Engineer: The target is a radical SAM protein from Chloroflexota, and the binder is a 91-residue minibinder.

Target sequence: MKALILQRLRVQFSKTGPARFIGNLDLMRLWERAARRAGLALAYSEGFHPQPRMQLGAPLPLGYVGDAELLDLWLANPTEPAALLQTWNTVLPLGIAVQAVTEIVEREAALSAQVTSARFSVLPNCESAAPDLPKCVLALLEQKQILRINKRGKEYDLRPLVEELTATPAGWLEMQLAARPAATGRPEEVITAMGLDPCRPAIHRRYLILIDKASASG

Starting binder: MDDDNGGFLYFLDDEEEQLVVLRDPATGKVNVYIDDGDPSNAGADKWTYDPADPRAAALVRAYRRNDLDAFLDELERIDPEAGARARAIVR

Folding the sequences together gives this model.
Amino acid sequence: MKALILQRLRVQFSKTGPARFIGNLDLMRLWERAARRAGLALAYSEGFHPQPRMQLGAPLPLGYVGDAELLDLWLANPTEPAALLQTWNTVLPLGIAVQAVTEIVEREAALSAQVTSARFSVLPNCESAAPDLPKCVLALLEQKQILRINKRGKEYDLRPLVEELTATPAGWLEMQLAARPAATGRPEEVITAMGLDPCRPAIHRRYLILIDKASASG
Amino acid sequence: MDDDNGGFLYFLDDEEEQLVVLRDPATGKVNVYIDDGDPSNAGADKWTYDPADPRAAALVRAYRRNDLDAFLDELERIDPEAGARARAIVR
Repeated sequence: MKALILQRLRVQFSKTGPARFIGNLDLMRLWERAARRAGLALAYSEGFHPQPRMQLGAPLPLGYVGDAELLDLWLANPTEPAALLQTWNTVLPLGIAVQAVTEIVEREAALSAQVTSARFSVLPNCESAAPDLPKCVLALLEQKQILRINKRGKEYDLRPLVEELTATPAGWLEMQLAARPAATGRPEEVITAMGLDPCRPAIHRRYLILIDKASASG
Repeated sequence: MDDDNGGFLYFLDDEEEQLVVLRDPATGKVNVYIDDGDPSNAGADKWTYDPADPRAAALVRAYRRNDLDAFLDELERIDPEAGARARAIVR
């Protein structure tokens, strides 16, 4: 018996302003509702508690701005991607905007298995006097290890999770951090490791980097 | 020939704890990750299930057919700790 042929779409969207405070669980519920309002037939998991077949590229921490977040979803009835971009932008709440909808025609691994890294722009907003950010960046990058303790009291090394770090003349930190399951760097941990604490950073995740596809872009 | 179902991704209400289930395309193994709110995600617990292991066969089949309930049942049978934690995250 043939399996149902599902259409896989990749949505690029921004999450800004008041939408920064929509948590990931509520965001998935929001996308499910947005699909229904657009007349889409989402595919669901099998079993007694069917779940919509959707996957974020990487969960965005609460309060972060997301400029180019990724969501894969599967449809039971194929739809033209171009029609969805306009339709979704009329029904999504303030702060969620669709930038692109791409059909994934060839078989691919799960979206989150393809994400390797993320780019961030961070304004530290520290309580102390303005720090010498270029100096702090150099001091962090020269370290061979940056040992941290997670919530469970387990030691981990932050240093290999910091792929790139620079300071701009305008006082921003530009970061590329690992973003894999079990290997994700967070901007707040980098700020703390630079000795910049306490801070109330403004954090923008600019985009996600995918294996092979993101790195091959010219 | 098996299609990748896109895996499982679920969140607890506080948004810091999540269940991630992904098939490694190079090995075919199914990895279960539980992030318990670790800011680095470097401390996430990991369980790996080999499709060639007879004990894991039903779990891998449930993954392939996108059957979350069956997957959680098999996970709990094979690894009770992983199963209990995963079920607590899934709503």

Where does the binder sit?

Analyst: It lies against the target strand carrying Gln55 and Leu56, the helix around Leu25, and several surrounding loops. All structures and binding effects here are computed predictions, not measurements.

Engineer: What does L9Q, in the binder's first strand, do?

Analyst: Predicted affinity is much higher, making this the current lead. Leucine only rested against target Leu56. Glutamine keeps that contact, reaches target Gln55 and hydrogen-bonds to the Leu56 backbone. Its amide probably satisfies a backbone group that leucine cannot.

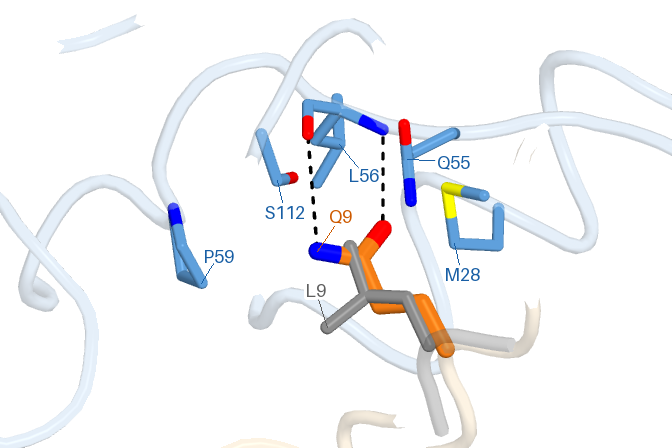
L9Q near target Gln55 and Leu56, with the old side chain gray, the new one orange and target residues blue. In every panel, a dashed line is a polar contact in that particular model; the text goes by what most predictions agree on, which may be fewer bonds.

Engineer: What about D3Y, F11L and E15D?

Analyst: Together they are computed to be strongly unfavorable. Binder position 3 loses its salt bridge to target Arg107, the smaller Leu11 gives up target Leu25 and Met28, and Asp15 falls short of target Leu62. Any of these could contribute.

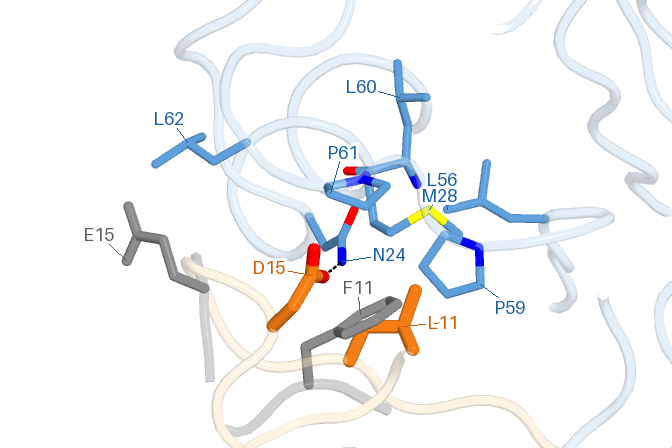
F11L and E15D near target Asn24, Met28, Leu56 and Leu62.

Engineer: And G6V, F11S and G37Q?

Analyst: Predicted affinity is much lower. Binder Val6 reaches target Trp74 and Gln37 meets target Asn150, but the pose shifts. Serine at 11 only grazes the largely nonpolar patch that phenylalanine covered, a plausible cost.

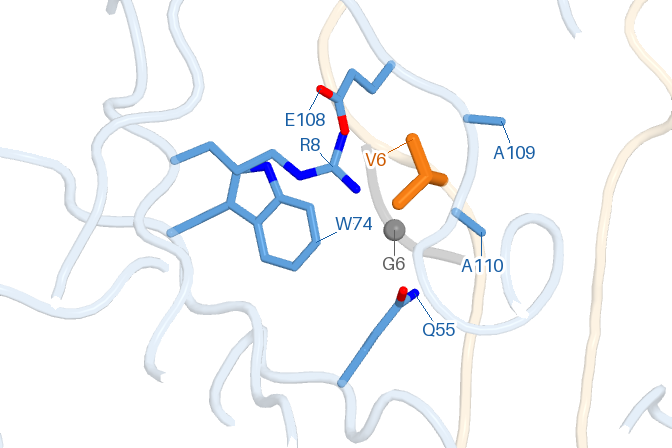
G6V near target Trp74, Ala109 and Ala110.

Engineer: How do Y10F, D13E, V20L and G43V fare?

Analyst: Predicted affinity is higher, and all four join the current lead. Binder Glu13 forms a salt bridge with target Arg29, Leu20 reaches target Ser112 and Pro181, and Val43 meets target Tyr156. Position 10 still touches target Gln51. Longer side chains seem to close gaps, though no substitution earns the credit alone.

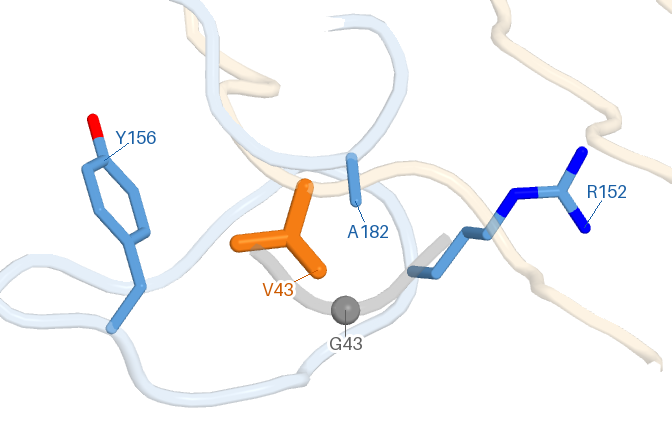
G43V near target Arg152, Tyr156 and Ala182.

Engineer: What happens with N5D, F11M and D45I?

Analyst: This candidate is computed to be unfavorable. Binder Asp5 gains a backbone hydrogen bond with target Ala110, but Met11 misses target Met28. Ile45 trades a salt bridge to target Lys154 for contact with target Arg152.

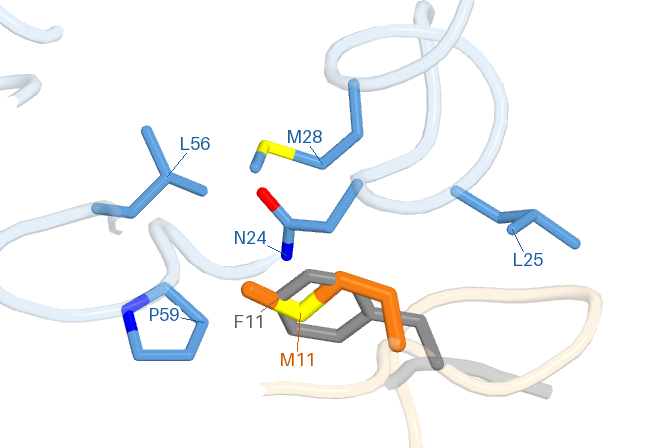
F11M near target Leu25, Met28 and Leu56.

Engineer: And Q9T, E15Q and Q18R?

Analyst: Predicted affinity is lower. The short Thr9 loses the hydrogen bond to target Leu56, and Gln15 loses those to the backbone of target Asn24 and Leu25. Those losses may matter most, since binder position 18 stays against target Pro59.

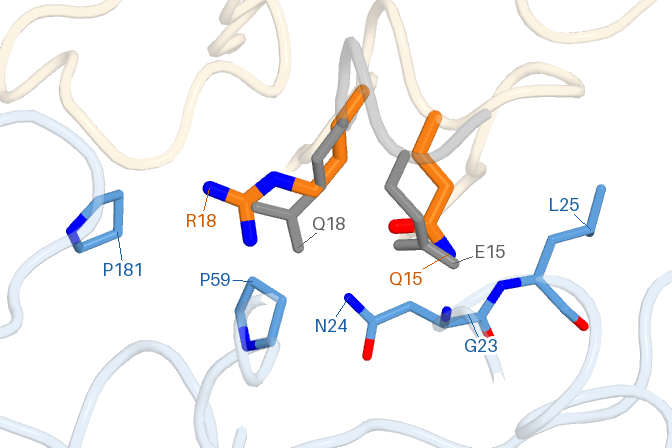
E15Q and Q18R near target Asn24, Leu25 and Pro59.

Engineer: What do F10Y, V43E and N66L give?

Analyst: Lower predicted affinity. Binder positions 10 and 43 let go of target Gln51 and Tyr156, respectively, and Leu66 lacks asparagine's hydrogen bonds with target Glu46 and Arg53. The pose also moves, which blurs the cause.

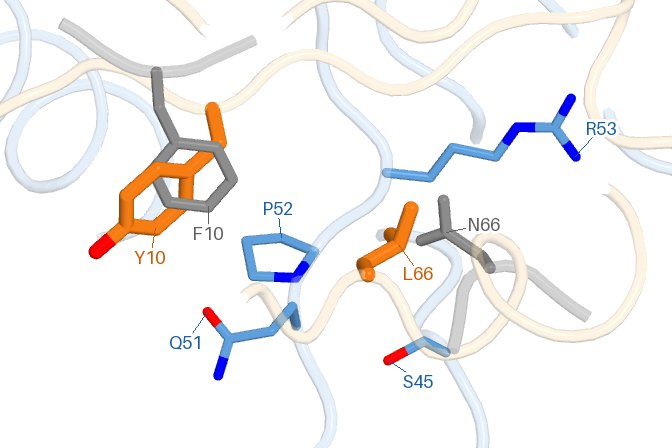
N66L and F10Y near target Ser45, Gln51 and Arg53, with the old binder overlaid on the new pose.

Engineer: What about D67K alone, in a binder loop?

Analyst: It is computed to be strongly unfavorable. Aspartate lay against target Glu46, so reversing its charge might look attractive, yet lysine finds no lasting partner. Binder Asn66 also loses hydrogen bonds to target Glu46 and Arg53, and binder Asp69 loses one to target His49. Aspartate may hold this loop in shape.

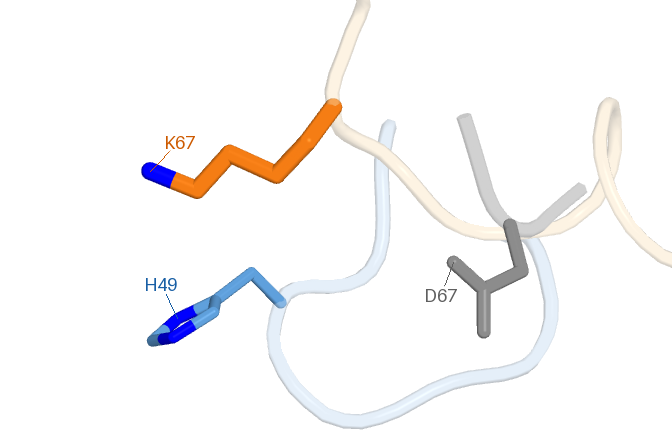
D67K near target His49, with the old binder overlaid on the new pose.

Engineer: And D4W, Q9W and E13D?

Analyst: Predicted affinity is much lower. Both tryptophans find new contacts, but Trp9 forfeits the hydrogen bond to target Leu56, and Asp13 the salt bridge to target Arg29. Added bulk apparently fails to replace these polar links.

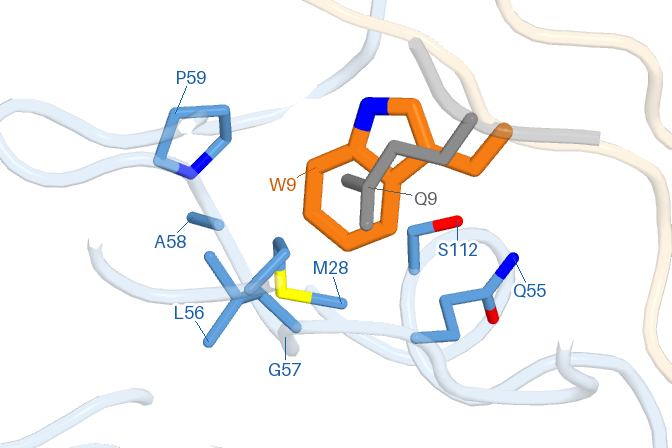
Q9W along target Gln55 through Pro59.

Engineer: How about L22M, G37T, S40Q and A42L?

Analyst: The set is computed to be unfavorable. Binder Met22 touches more of the target, including Ala110, and Gln40 reaches target Lys151. Leu42 leaves target Tyr156, and binder Asn66 loses its bond to target Arg53. These mixed changes don't clearly explain the result.

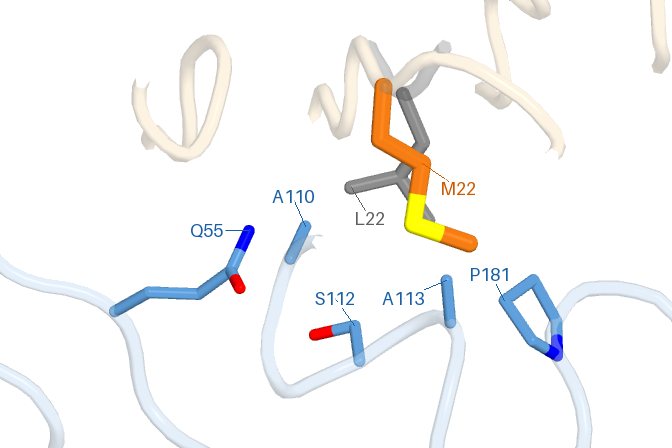
L22M near target Ala110, Ser112, Ala113 and Pro181.

Engineer: What comes of N5D, L12S and D36E?

Analyst: They are computed to be favorable, and this candidate becomes the current lead. Binder Asp5 settles against target Ala109 and pairs backbones with target Ala110, while neighboring Asp4 gains a salt bridge to target Arg8. Binder Ser12 remains peripheral, and Glu36 moves from target Arg152 to Lys151. A better-seated loop may help, but N5D also appeared in an unfavorable set.

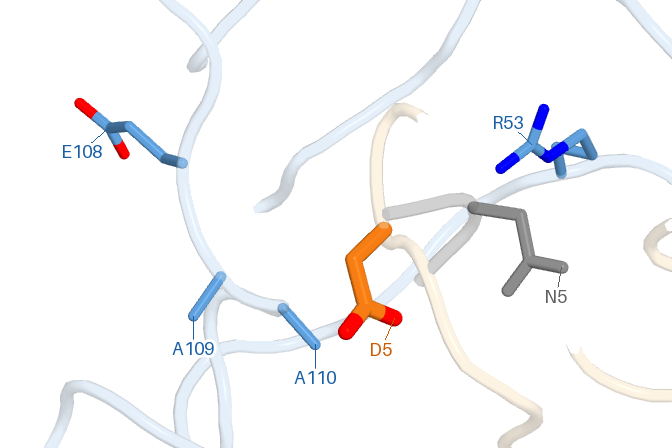
N5D near target Ala109 and Ala110.

Engineer: And Q9A, P39A and N41G?

Analyst: Predicted affinity is about the same, so the current lead stays. Binder Ala9 loses glutamine's contacts, while Ala39 gains target Pro59 and Pro61, and Gly41 bonds backbone to backbone with target Thr184. Gains may offset losses.

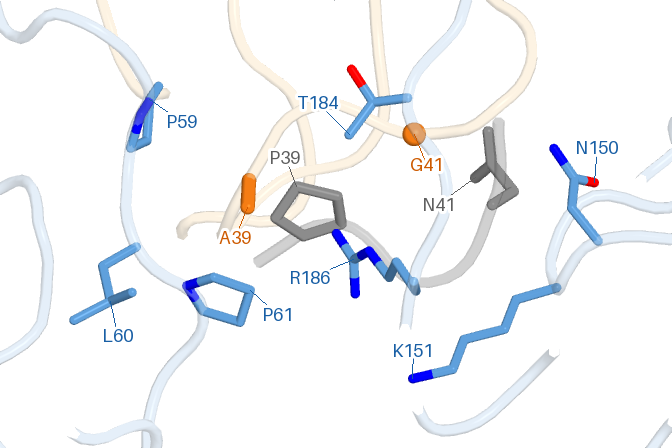
P39A and N41G near target Pro59, Pro61 and Thr184.

Engineer: What about F11L, E13D, E15D and N41P?

Analyst: Predicted affinity is lower. Binder Leu11 loses target Leu25, Met28 and Leu56, and Asp15 loses the bond to target Asp26's backbone. That seems to outweigh Pro41's new backbone bond with target Thr184, even though Asp13 still pairs with target Arg29.

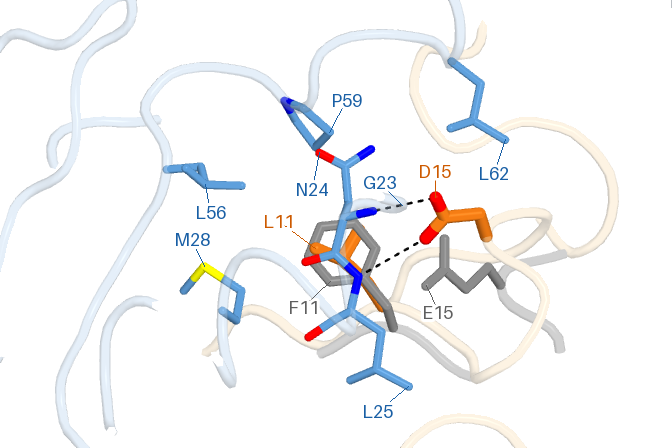
F11L and E15D near target Asn24, Leu25, Met28 and Leu56.

Engineer: How do F8H, Y33W and N66V compare?

Analyst: They are computed to be roughly neutral and aren't kept. Binder position 8 still only brushes target Gln55, and Trp33 retains target Pro181. Val66 preserves the backbone bond with target Glu46, which Leu66 had lost.

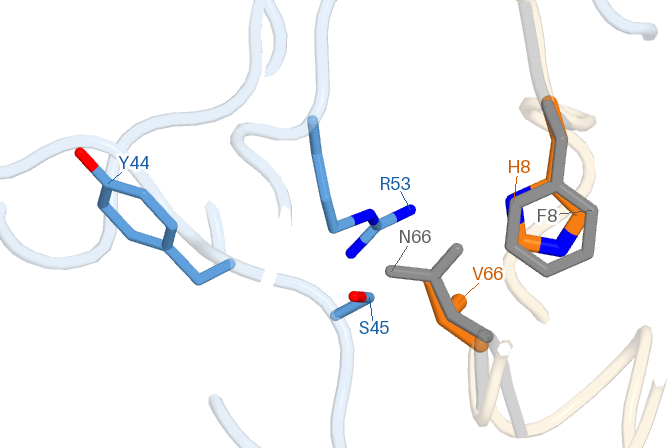
N66V and F8H, with target Tyr44, Ser45 and Arg53.

Engineer: And Q9S alone?

Analyst: Predicted affinity is lower. Serine loses the contacts with target Gln55 and Leu56, including the hydrogen bond. It is polar but presumably too short to reach.

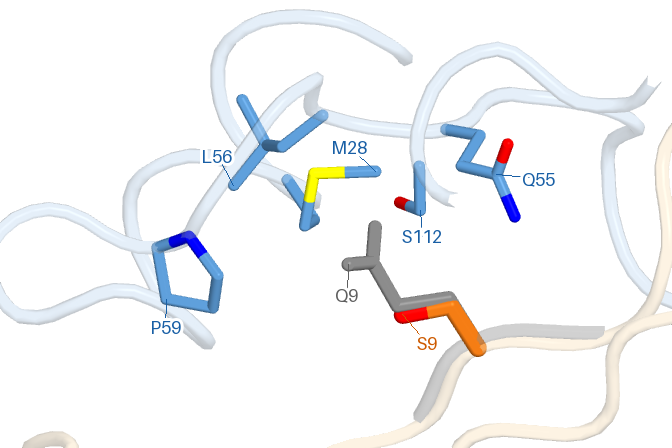
Q9S near target Gln55 and Leu56.

Engineer: What do D3Q, F10N and F11Y do?

Analyst: Predicted affinity is essentially unchanged, and the current lead stands. Binder Asp2 takes over position 3's salt bridge to target Arg107, while Asn10 only skims target Gln51. Tyr11 loses target Met28 and Leu56 but keeps a ring against target Asn24, Leu25 and Pro59, which may suffice.

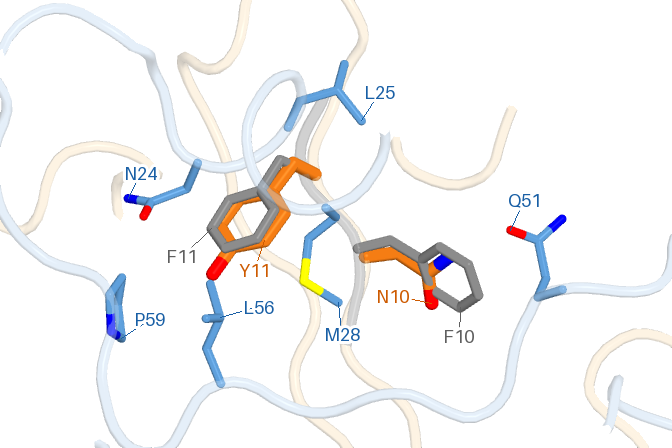
F11Y and F10N near target Leu25, Gln51 and Pro59.

Engineer: And D3T, D4R, E13D and R65Y?

Analyst: This candidate is computed to be about neutral and isn't carried forward. Salt bridges to target Arg107, Arg8 and Arg29 disappear, though binder Arg4 keeps its backbone bond to target Arg53 and touches target Leu6. Binder position 65 stays marginal. Those bridges appear dispensable here.

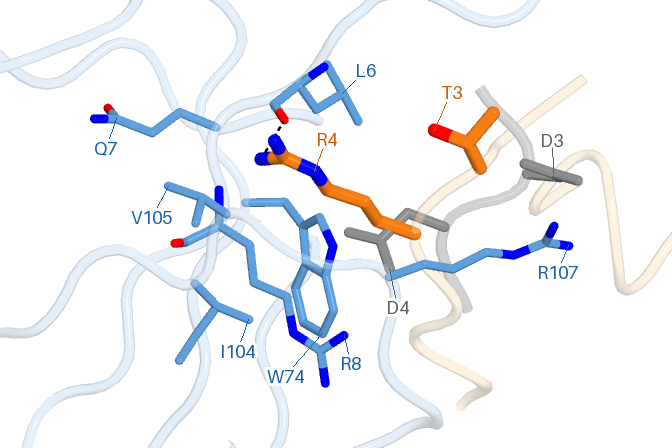
D4R and D3T near target Leu6, Arg8 and Arg107.

Engineer: What about D4G, F11L and N66R?

Analyst: Predicted affinity is much lower. Binder Gly4 loses the links to target Arg8, Arg53 and Trp74, and Leu11 misses target Met28 and Leu56. Arg66 puts a positive charge beside target Arg53, probably adding repulsion.

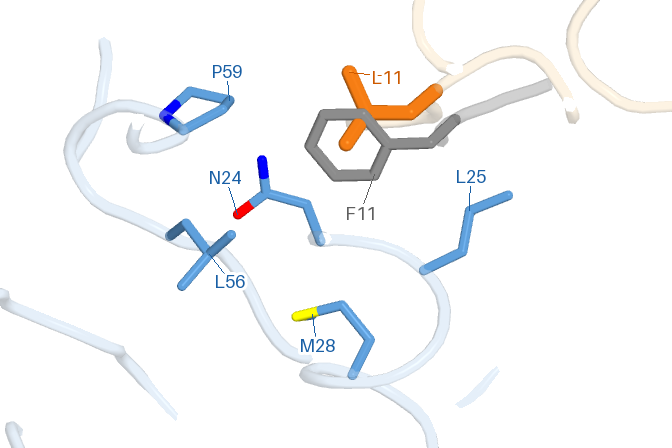
F11L near target Leu25, Met28 and Leu56.

Engineer: Which candidate ranks highest overall?

Analyst: The one combining N5D, L9Q, Y10F, L12S, D13E, V20L, D36E and G43V. Its predicted affinity is much higher than the starting binder's, and its interface is modelled with confidence.

Final sequence: MDDDDGGFQFFSEDEEEQLLVLRDPATGKVNVYIDEGDPSNAVADKWTYDPADPRAAALVRAYRRNDLDAFLDELERIDPEAGARARAIVR

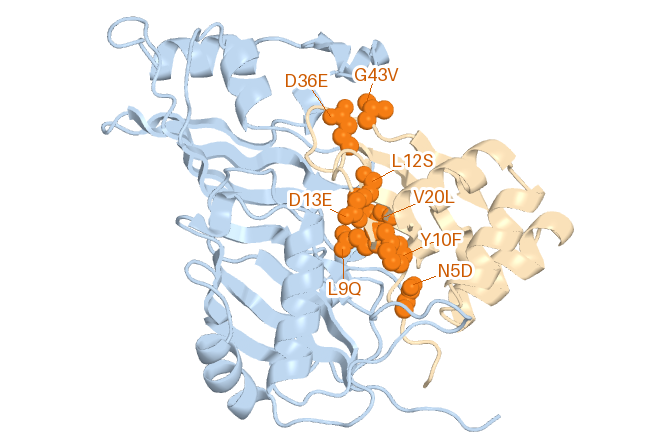
The final complex, with the target pale blue, the binder pale orange and side chains that differ from the start as orange spheres.

Engineer: So what does this target want from a binder?

Analyst: The predictions most clearly favor glutamine at binder position 9, long enough to hydrogen-bond to target Leu56's backbone, and aspartate over lysine at 67, in the loop facing target Glu46 through His49. Single substitutions support both.

Evidence from combined substitutions is less certain. It favors an aromatic ring at binder position 11, over target Leu25 and Pro59, and glutamate at 15, reaching the backbone of target Asn24 through Asp26. Nonpolar side chains at 20 and 43, against target Pro181 and Tyr156, belong to a favorable set, as does Asp5 beside target Ala110.

The predictions argue against short or bulky replacements at 9, against leucine, methionine or serine at 11, and possibly against positive charge beside target Arg53. Salt bridges from binder positions 3, 4 and 13 look negotiable, and extra contact alone does not ensure higher predicted affinity.